Target, a YmaF family protein from Bacillota: MEEIIMGKKYCEEKCQNPYYHVHSYAIYTQVDDCHRHIIRGVTSPAPDTPGHKHDFEGTTSCNEGHTHCYHGCTEKPKYMCNGHIHDFCGKTSCDEGHKHRYQGTTDRDRRSFCR

Starting binder, a nanobody of 126 residues: QVQLVESGGGLVQAGGSLRLSCAASGRTSHLIAMGWFRQAQGKEREFVATITRFSKRTYYTNSVKGRFTISRDDATNTVYLQMNSLKPEDTAIYYCAASKEFNGLRLYQPPRYAYWGQGTQVTVSS

The two are predicted to dock like this:
């Protein structure tokens, strides 16, 4: 997917496109192997169209001497008065003989800028 | 550490094509995104394209959309930039860059990328 918002102060050249936005997230994984990790990041940009979703991916915090990779796609938006959020869940990569399950909800949408 | 080595630059006439390659070596298991920036004489380094490791999403600056295609070969940790319909304004040093994280808000910004190649010159003549 190609999502670019470019222009003068707030990427005006690309601001004629649909509203593009991202979501921050920060959650703990579930405990596995007597520890857990933090999953924190910012999703891919997406336009605010019916049923849109965002991708996420990254590496967990380093706990007990290791990290895990994660990636996935959010659920559809849940709208509220002032924007929307997305649920997400998944399992991390298997590292040091285990995985962690996770589930959470993103923060509200933030306008995506080209810079 | 990670080393990025670009290849494929050169001189080409307007309307022509080039394919850039960037091979990543070293401790590459934590890389999440790889892409290209370019710097024309006397200008700031600017974003060209990036591709994510797992979802394989691609992102392009507007001036190259429809002409450039970024792709990735996971087996070799190599990223390619196929540049078609080249224009004189595409003339620049092209740098490969890699990031340990993906941030959809800041993916266009050089500080988000931890590793950089040496650059390869692309020159498009009229």
């Amino acid at each position: 997917m190609e999502e670019i918002i470019m222009g003068k102060k707030y990427c005006e050249e690309k601001c004629q496109n649909p509203y593009y936005h991202v979501h921050s997230y920060a959650i703990y994984t579930q405990v596995d192997d007597c520890h857990r990790h933090i999953i924190r990041g910012v999703t891919s940009p997406a336009p605010d169209t019916p049923g849109h979703k965002h991708d996420f991916e990254g590496t967990t915090s380093c706990n007990e001497g290791h990290t895990h990779c994660y990636h996935g796609c959010t659920e559809k938006p849940k709208y509220m008065c002032n924007g929307h959020i997305h649920d997400f869940c998944g399992k991390t990569s298997c590292d040091e003989g285990h995985k962690h399950r996770y589930q959470g909800t993103t923060d509200r949408d933030r306008r995506s800028f080209c810079r | 550490q990670v080393q990025l080595v670009e290849s494929g630059g050169g001189l080409v006439q307007a309307g022509g094509s080039l394919r850039l390659s960037c091979a990543a070596s070293g401790r590459t298991s934590h890389l999440i995104a790889m892409g290209w920036f370019r710097q024309a004489q006397g200008k700031e380094r600017e974003f060209v394209a990036t591709i994510t490791r797992f979802s394989k999403r691609t992102y392009y600056t507007n001036s190259v959309k429809g002409r450039f295609t970024i792709s990735r070969d996971d087996a070799t940790n190599t990223v390619y930039l196929q540049m078609n319909s080249l224009k004189p304004e595409d003339t620049a040093i092209y740098y490969c860059a890699a990031s340990k994280e993906f941030n959809g808000l800041r993916l266009y910004q050089p500080p988000r990328y931890a590793y950089w190649g040496q650059g390869t010159q692309v020159t498009v003549s009229s």

The site spans target strand residues R40 to V42, D55, E57 to T59 and C69 to H71, with loops that include V22, T43 to P45 and S112. Initially the nanobody's CDR1 and CDR2 gather around target E57, while CDR3 lies along target V42 to S44. Numbering is sequential along each chain, with no antibody scheme, and mutations always refer to the binder. All structures and binding outcomes here are computed, not measured.

Trial 1. The F102V, L105I variant is predicted to lose affinity. In the starting design, these CDR3 residues rest against the target, F102 at S44 and L105 at V22 and S112. The variant cannot be placed reliably. Both replacements branch close to the backbone and may fit these surfaces poorly, but their effects cannot be separated.

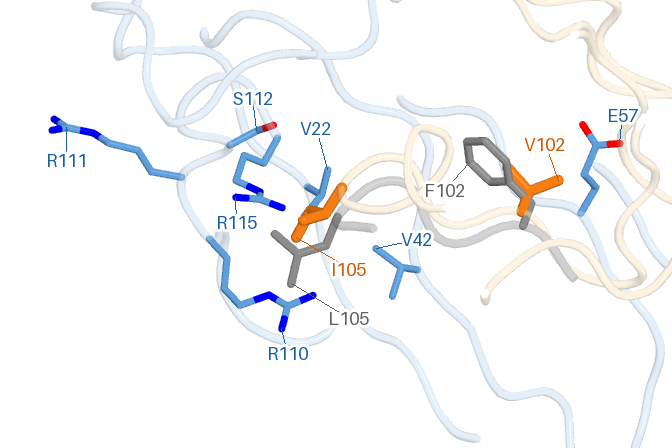
F102V and L105I near target V22, V42 and S112, with old side chains gray, new ones orange and target residues blue. Here and below, any dashes link polar atoms that lie close in one sampled model; the text follows the consensus of the predictions, so the two can differ.

Trial 2. Predicted affinity for R57Q: no real departure from the running best. In CDR2, arginine forms a salt bridge with target D55. Glutamine stays against D55 and hydrogen-bonds to it as the pose shifts, suggesting that the positive charge is dispensable. The starting design remains the running best.

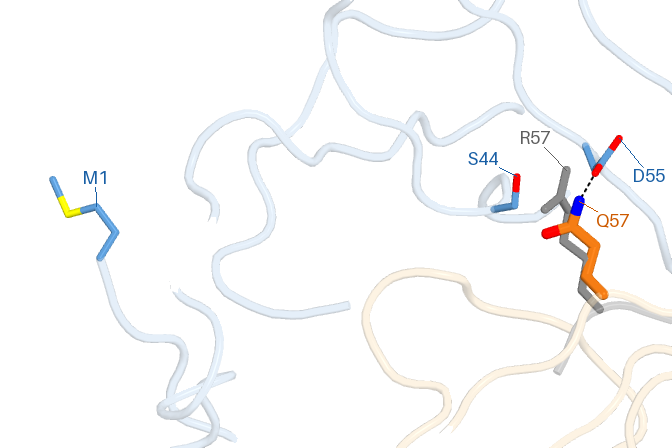
R57Q with target S44 and D55.

Trial 3. Benchmarked against the running best, T58L ranks about equally for predicted binding. Neither threonine nor leucine at this CDR2 position holds a lasting contact with the target. The pose moves and binder S55 gains a backbone hydrogen bond to target E57, without a net benefit. T58 stays.

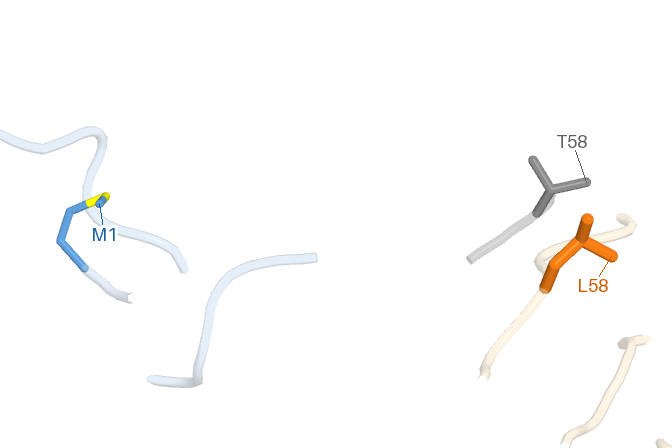
T58L with target M1.

Trial 4. With N103R, the binder is expected to bind less tightly. N103 in CDR3 sits against target V42, and with arginine the model finds no dependable arrangement. A long, charged side chain plausibly suits that small nonpolar surface less well than a compact, neutral one.

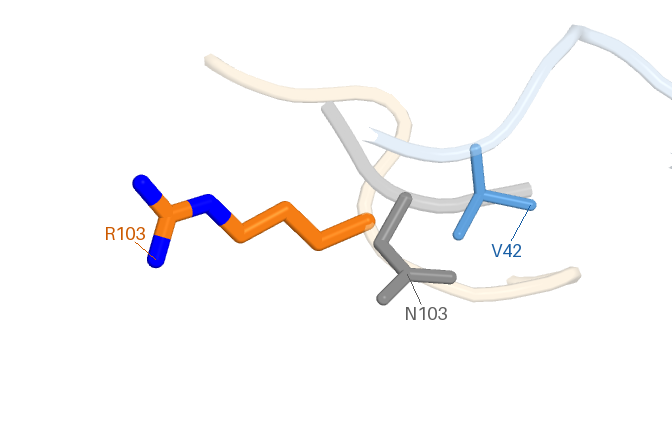
N103R with target V42.

Trial 5. Flagging F54K with G104R: probably looser than the running best in the model. In CDR2, F54 lies against target E57, C69 and H71 and makes a backbone hydrogen bond to E57. In CDR3, G104 pairs backbone to backbone with target T43. The variant's placement is uncertain. Losing the aromatic ring or crowding the glycine's close approach could each be responsible.

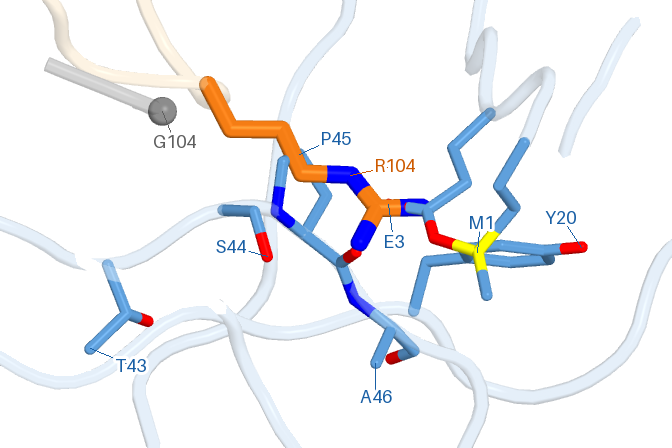
G104R, laid onto the earlier design's pose, with target T43, S44 and P45.

Trial 6. For R57N, predicted affinity relative to the running best rises. The salt bridge to target D55 gives way to a hydrogen bond, the pose shifts, and binder R53 and S55 gain backbone hydrogen bonds to target E57. Glutamine also bonds to D55 without this benefit, so the shorter side chain may help by letting CDR2 settle against the strand. R57N is carried forward.

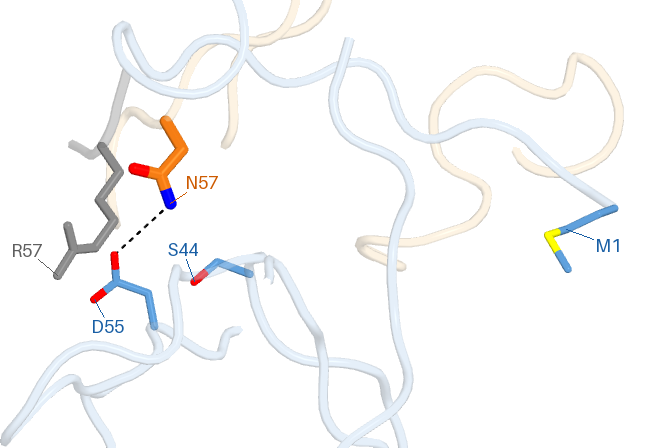
R57N with target S44 and D55.

Trial 7. The Y59L variant is predicted to lose affinity. Y59 in CDR2 leans on target P45, while the leucine variant has no well-defined docking position. Aromatic rings stack well against proline, and leucine probably cannot supply the same flat face or reach.

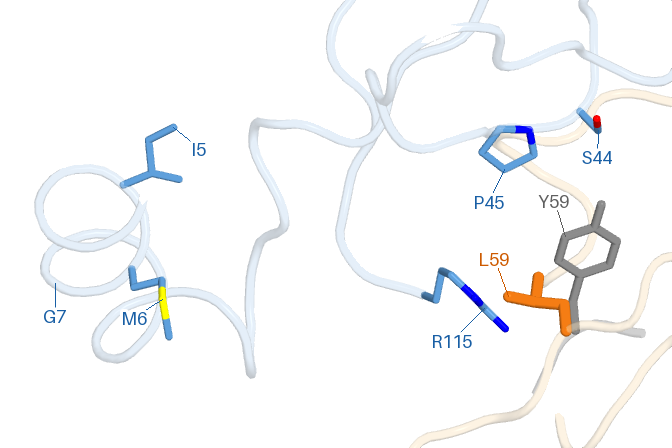
Y59L with target S44, P45 and R115.

Trial 8. Predicted affinity for R53T with L105G: a large decline from the running best. R53 makes a backbone hydrogen bond to target E57, and L105 covers target V22 and S112. The new complex is too uncertain for its contacts to be read. Glycine removes the whole hydrophobic side chain, a likely cost, though threonine may also disturb CDR2.

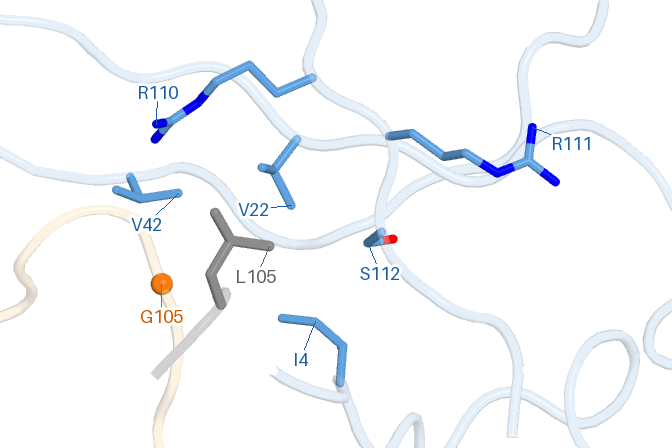
L105G, laid onto the earlier design's pose, with target V22, V42 and S112.

Trial 9. Benchmarked against the running best, H30S ranks about equally for predicted binding. H30 in CDR1 only grazes target T59 and T67, and serine makes no persistent contact. In this pose there seems to be little to lose. H30 stays.

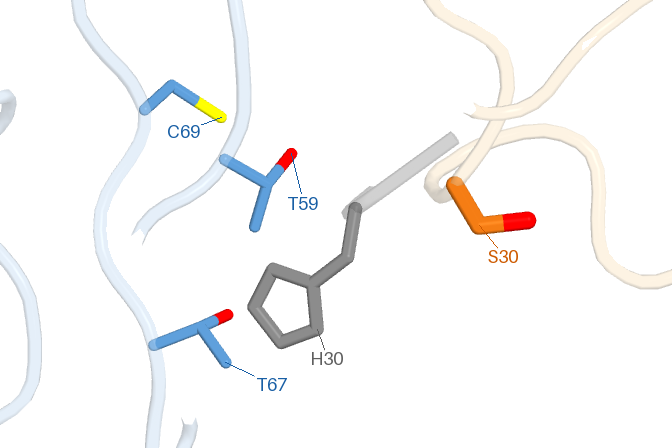
H30S with target T59, T67 and C69.

Trial 10. With I32T, the binder is expected to bind less tightly. I32 in CDR1 fits against target E57 and G58, and the threonine variant yields no trustworthy pose. Glycine leaves the strand's surface exposed, and the smaller, polar threonine may cover it poorly.

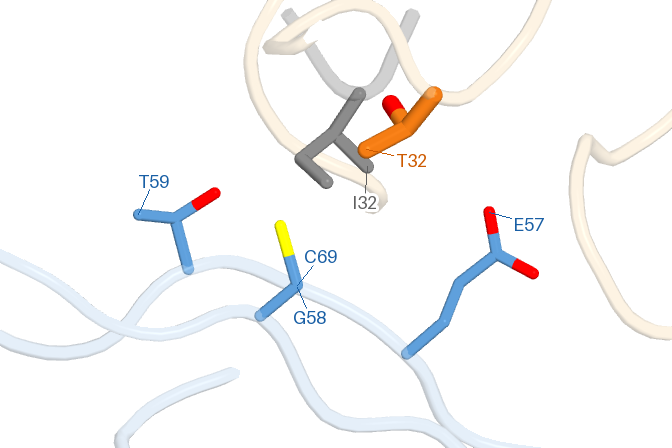
I32T with target E57, G58 and T59.

Trial 11. Flagging I32Y: probably far looser than the running best in the model. The same contact with target E57 and G58 is at stake, and again the binder cannot be positioned with confidence. Together with I32T, this suggests a snug space suited to a medium aliphatic side chain, with too little room for a ring.

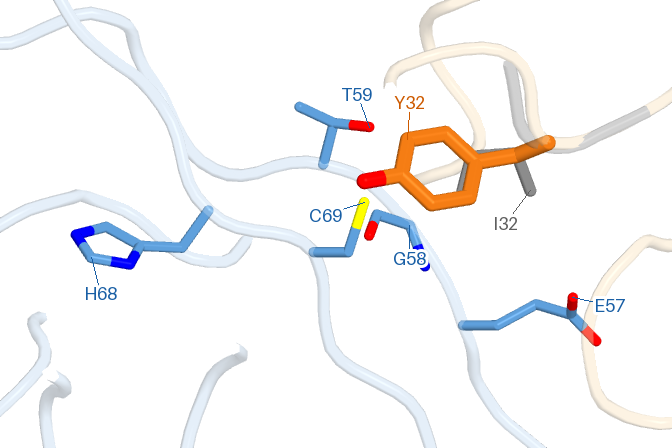
I32Y, laid onto the earlier design's pose, with target E57, G58 and C69.

Trial 12. For N57G, predicted affinity relative to the running best stays about level. The hydrogen bond to target D55 disappears. As the pose adjusts, binder Y59 meets target S44 and binder G104 bonds backbone to backbone with target T43, perhaps in compensation. Smallness at position 57 may therefore matter more than the bond to D55. N57 stays.

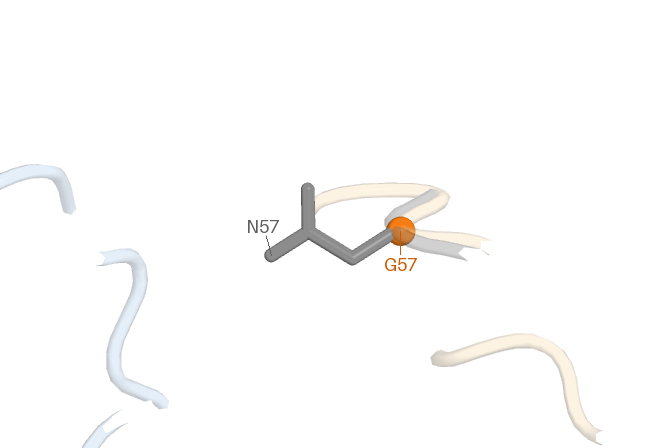
N57G, with the old binder laid onto the new pose and no target residue close enough to be drawn.

Trial 13. The E101Q variant is predicted to gain a great deal of affinity. E101 in CDR3 has no stable partner, whereas glutamine hydrogen-bonds to the backbone of target T59. The amide has nearly the same shape as the carboxylate but can donate a hydrogen bond and is less costly to bury, which may explain the gain. The pose shifts, adding a backbone bond between binder G104 and target T43 but also bringing binder R106 near the like charge of target R110. E101Q is carried forward.

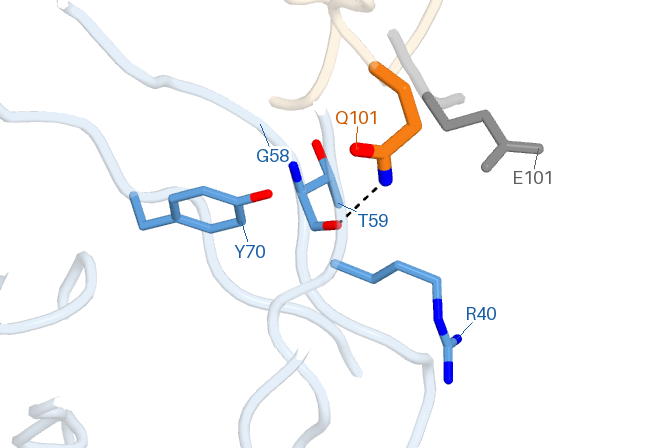
E101Q with target R40, G58, T59 and Y70.

Trial 14. Predicted affinity for S29H with F54W: a large decline from the running best. Position 29 in CDR1 only brushes target C69, before and after. W54 keeps the phenylalanine's contacts with target E57, C69 and H71, including the backbone bond, although the pose shifts. These contacts do not explain the loss, and neither mutation can be singled out.

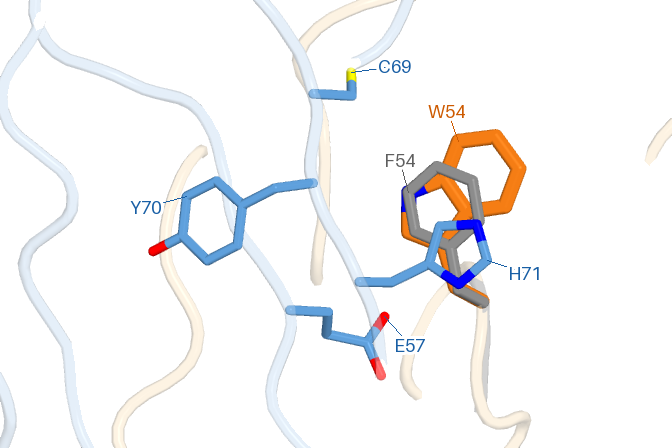
F54W with target E57, C69 and H71.

Trial 15. Benchmarked against the running best, Y108N with A114P ranks higher for predicted binding. In CDR3, Y108 lies against target F113, a contact that asparagine gives up. Binder position 114 has no regular contact as either alanine or proline. The contacts leave the gain unexplained; proline might stiffen the loop, but neither mutation is tested alone. Both are carried forward.

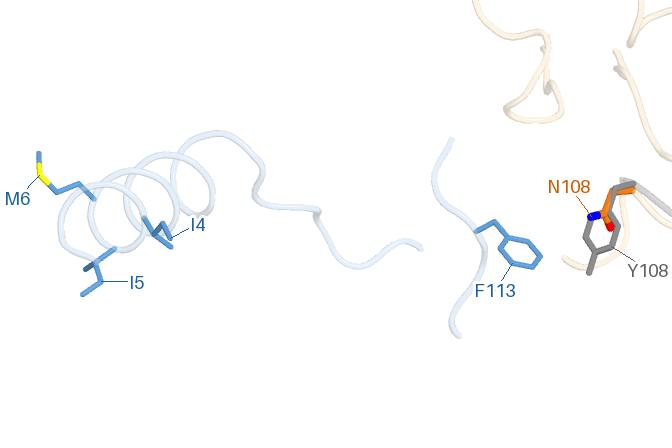
Y108N with target I4, I5, M6 and F113.

Trial 16. With L105I and L107G, the binder is expected to bind far less tightly. I105 loses the leucine's hold on target V22 and S112, while position 107 engages the target in neither form. The pose shifts and binder H30 gains a hydrogen bond to target D95, but binder N57, Y59 and Q101 lose contacts with target D55, R115 and T59, respectively. Poor fit at 105 or a more flexible CDR3 could each unsettle the interface.

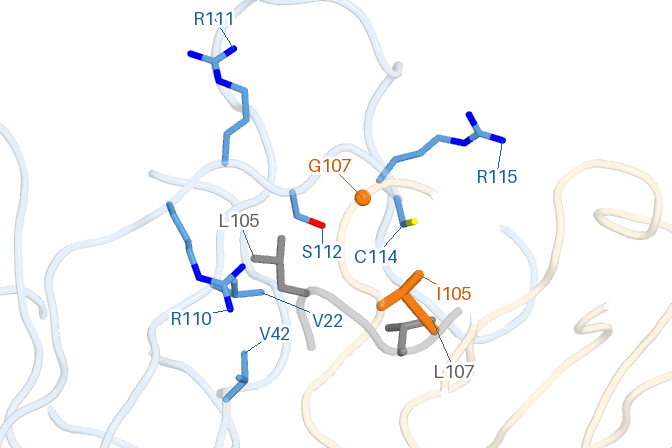
L105I and L107G with target V22, V42, R110 and S112.

Trial 17. Flagging N57R: probably looser than the running best in the model. Arginine restores the salt bridge to target D55 and touches target S44, but binder T52 loses its hydrogen bond to target E57. This agrees with trial 6 and suggests that the long side chain reaches D55 at the expense of CDR2's fit around E57.

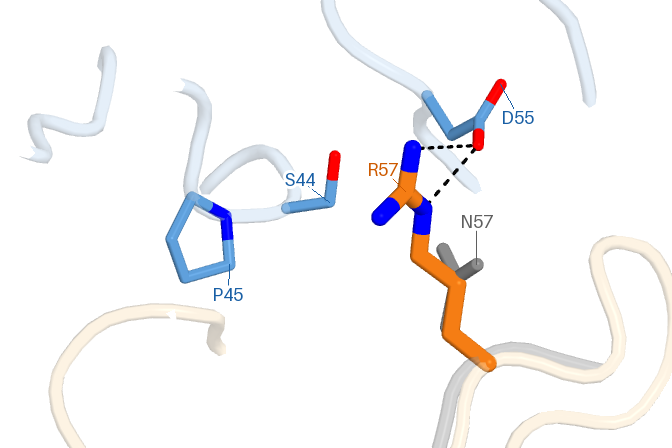
N57R with target S44, P45 and D55.

The best design overall comes from trial 15 and carries R57N, E101Q, Y108N and A114P. It is predicted to bind far better than the start, with a confidently modelled interface.

Final sequence: QVQLVESGGGLVQAGGSLRLSCAASGRTSHLIAMGWFRQAQGKEREFVATITRFSKNTYYTNSVKGRFTISRDDATNTVYLQMNSLKPEDTAIYYCAASKQFNGLRLNQPPRYPYWGQGTQVTVSS

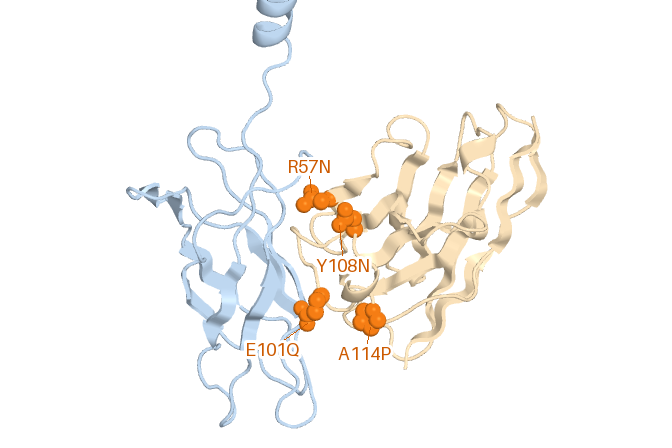
The whole final complex, with the target pale blue, the binder pale orange and side chains that differ from the start as orange spheres.

The predictions favor a binder that fits closely along the target strand from D55 to T59. Binder T52, R53, F54 and S55 hydrogen-bond to target E57, largely through backbone, and the F54 ring also covers target C69 and H71. Target T59 is held by binder H30, K100 and Q101. The clearest preferences are a neutral amide at binder position 101, a small side chain such as asparagine at 57, and isoleucine at 32 over target E57 and G58.

On the neighbouring surface, the predictions favor an aromatic ring at binder position 59 against target P45 and a compact residue at 103 against target V42. Binder F102 at target S44, G104 pairing with target V42 in the final pose, and L105 at target V22 and S112 also appear worth keeping, although they, like F54, are only ever changed alongside another mutation. N108 and P114 are favored as a pair. The choices to avoid are glutamate at 101, arginine at 57 or 103, threonine or tyrosine at 32, and leucine at 59.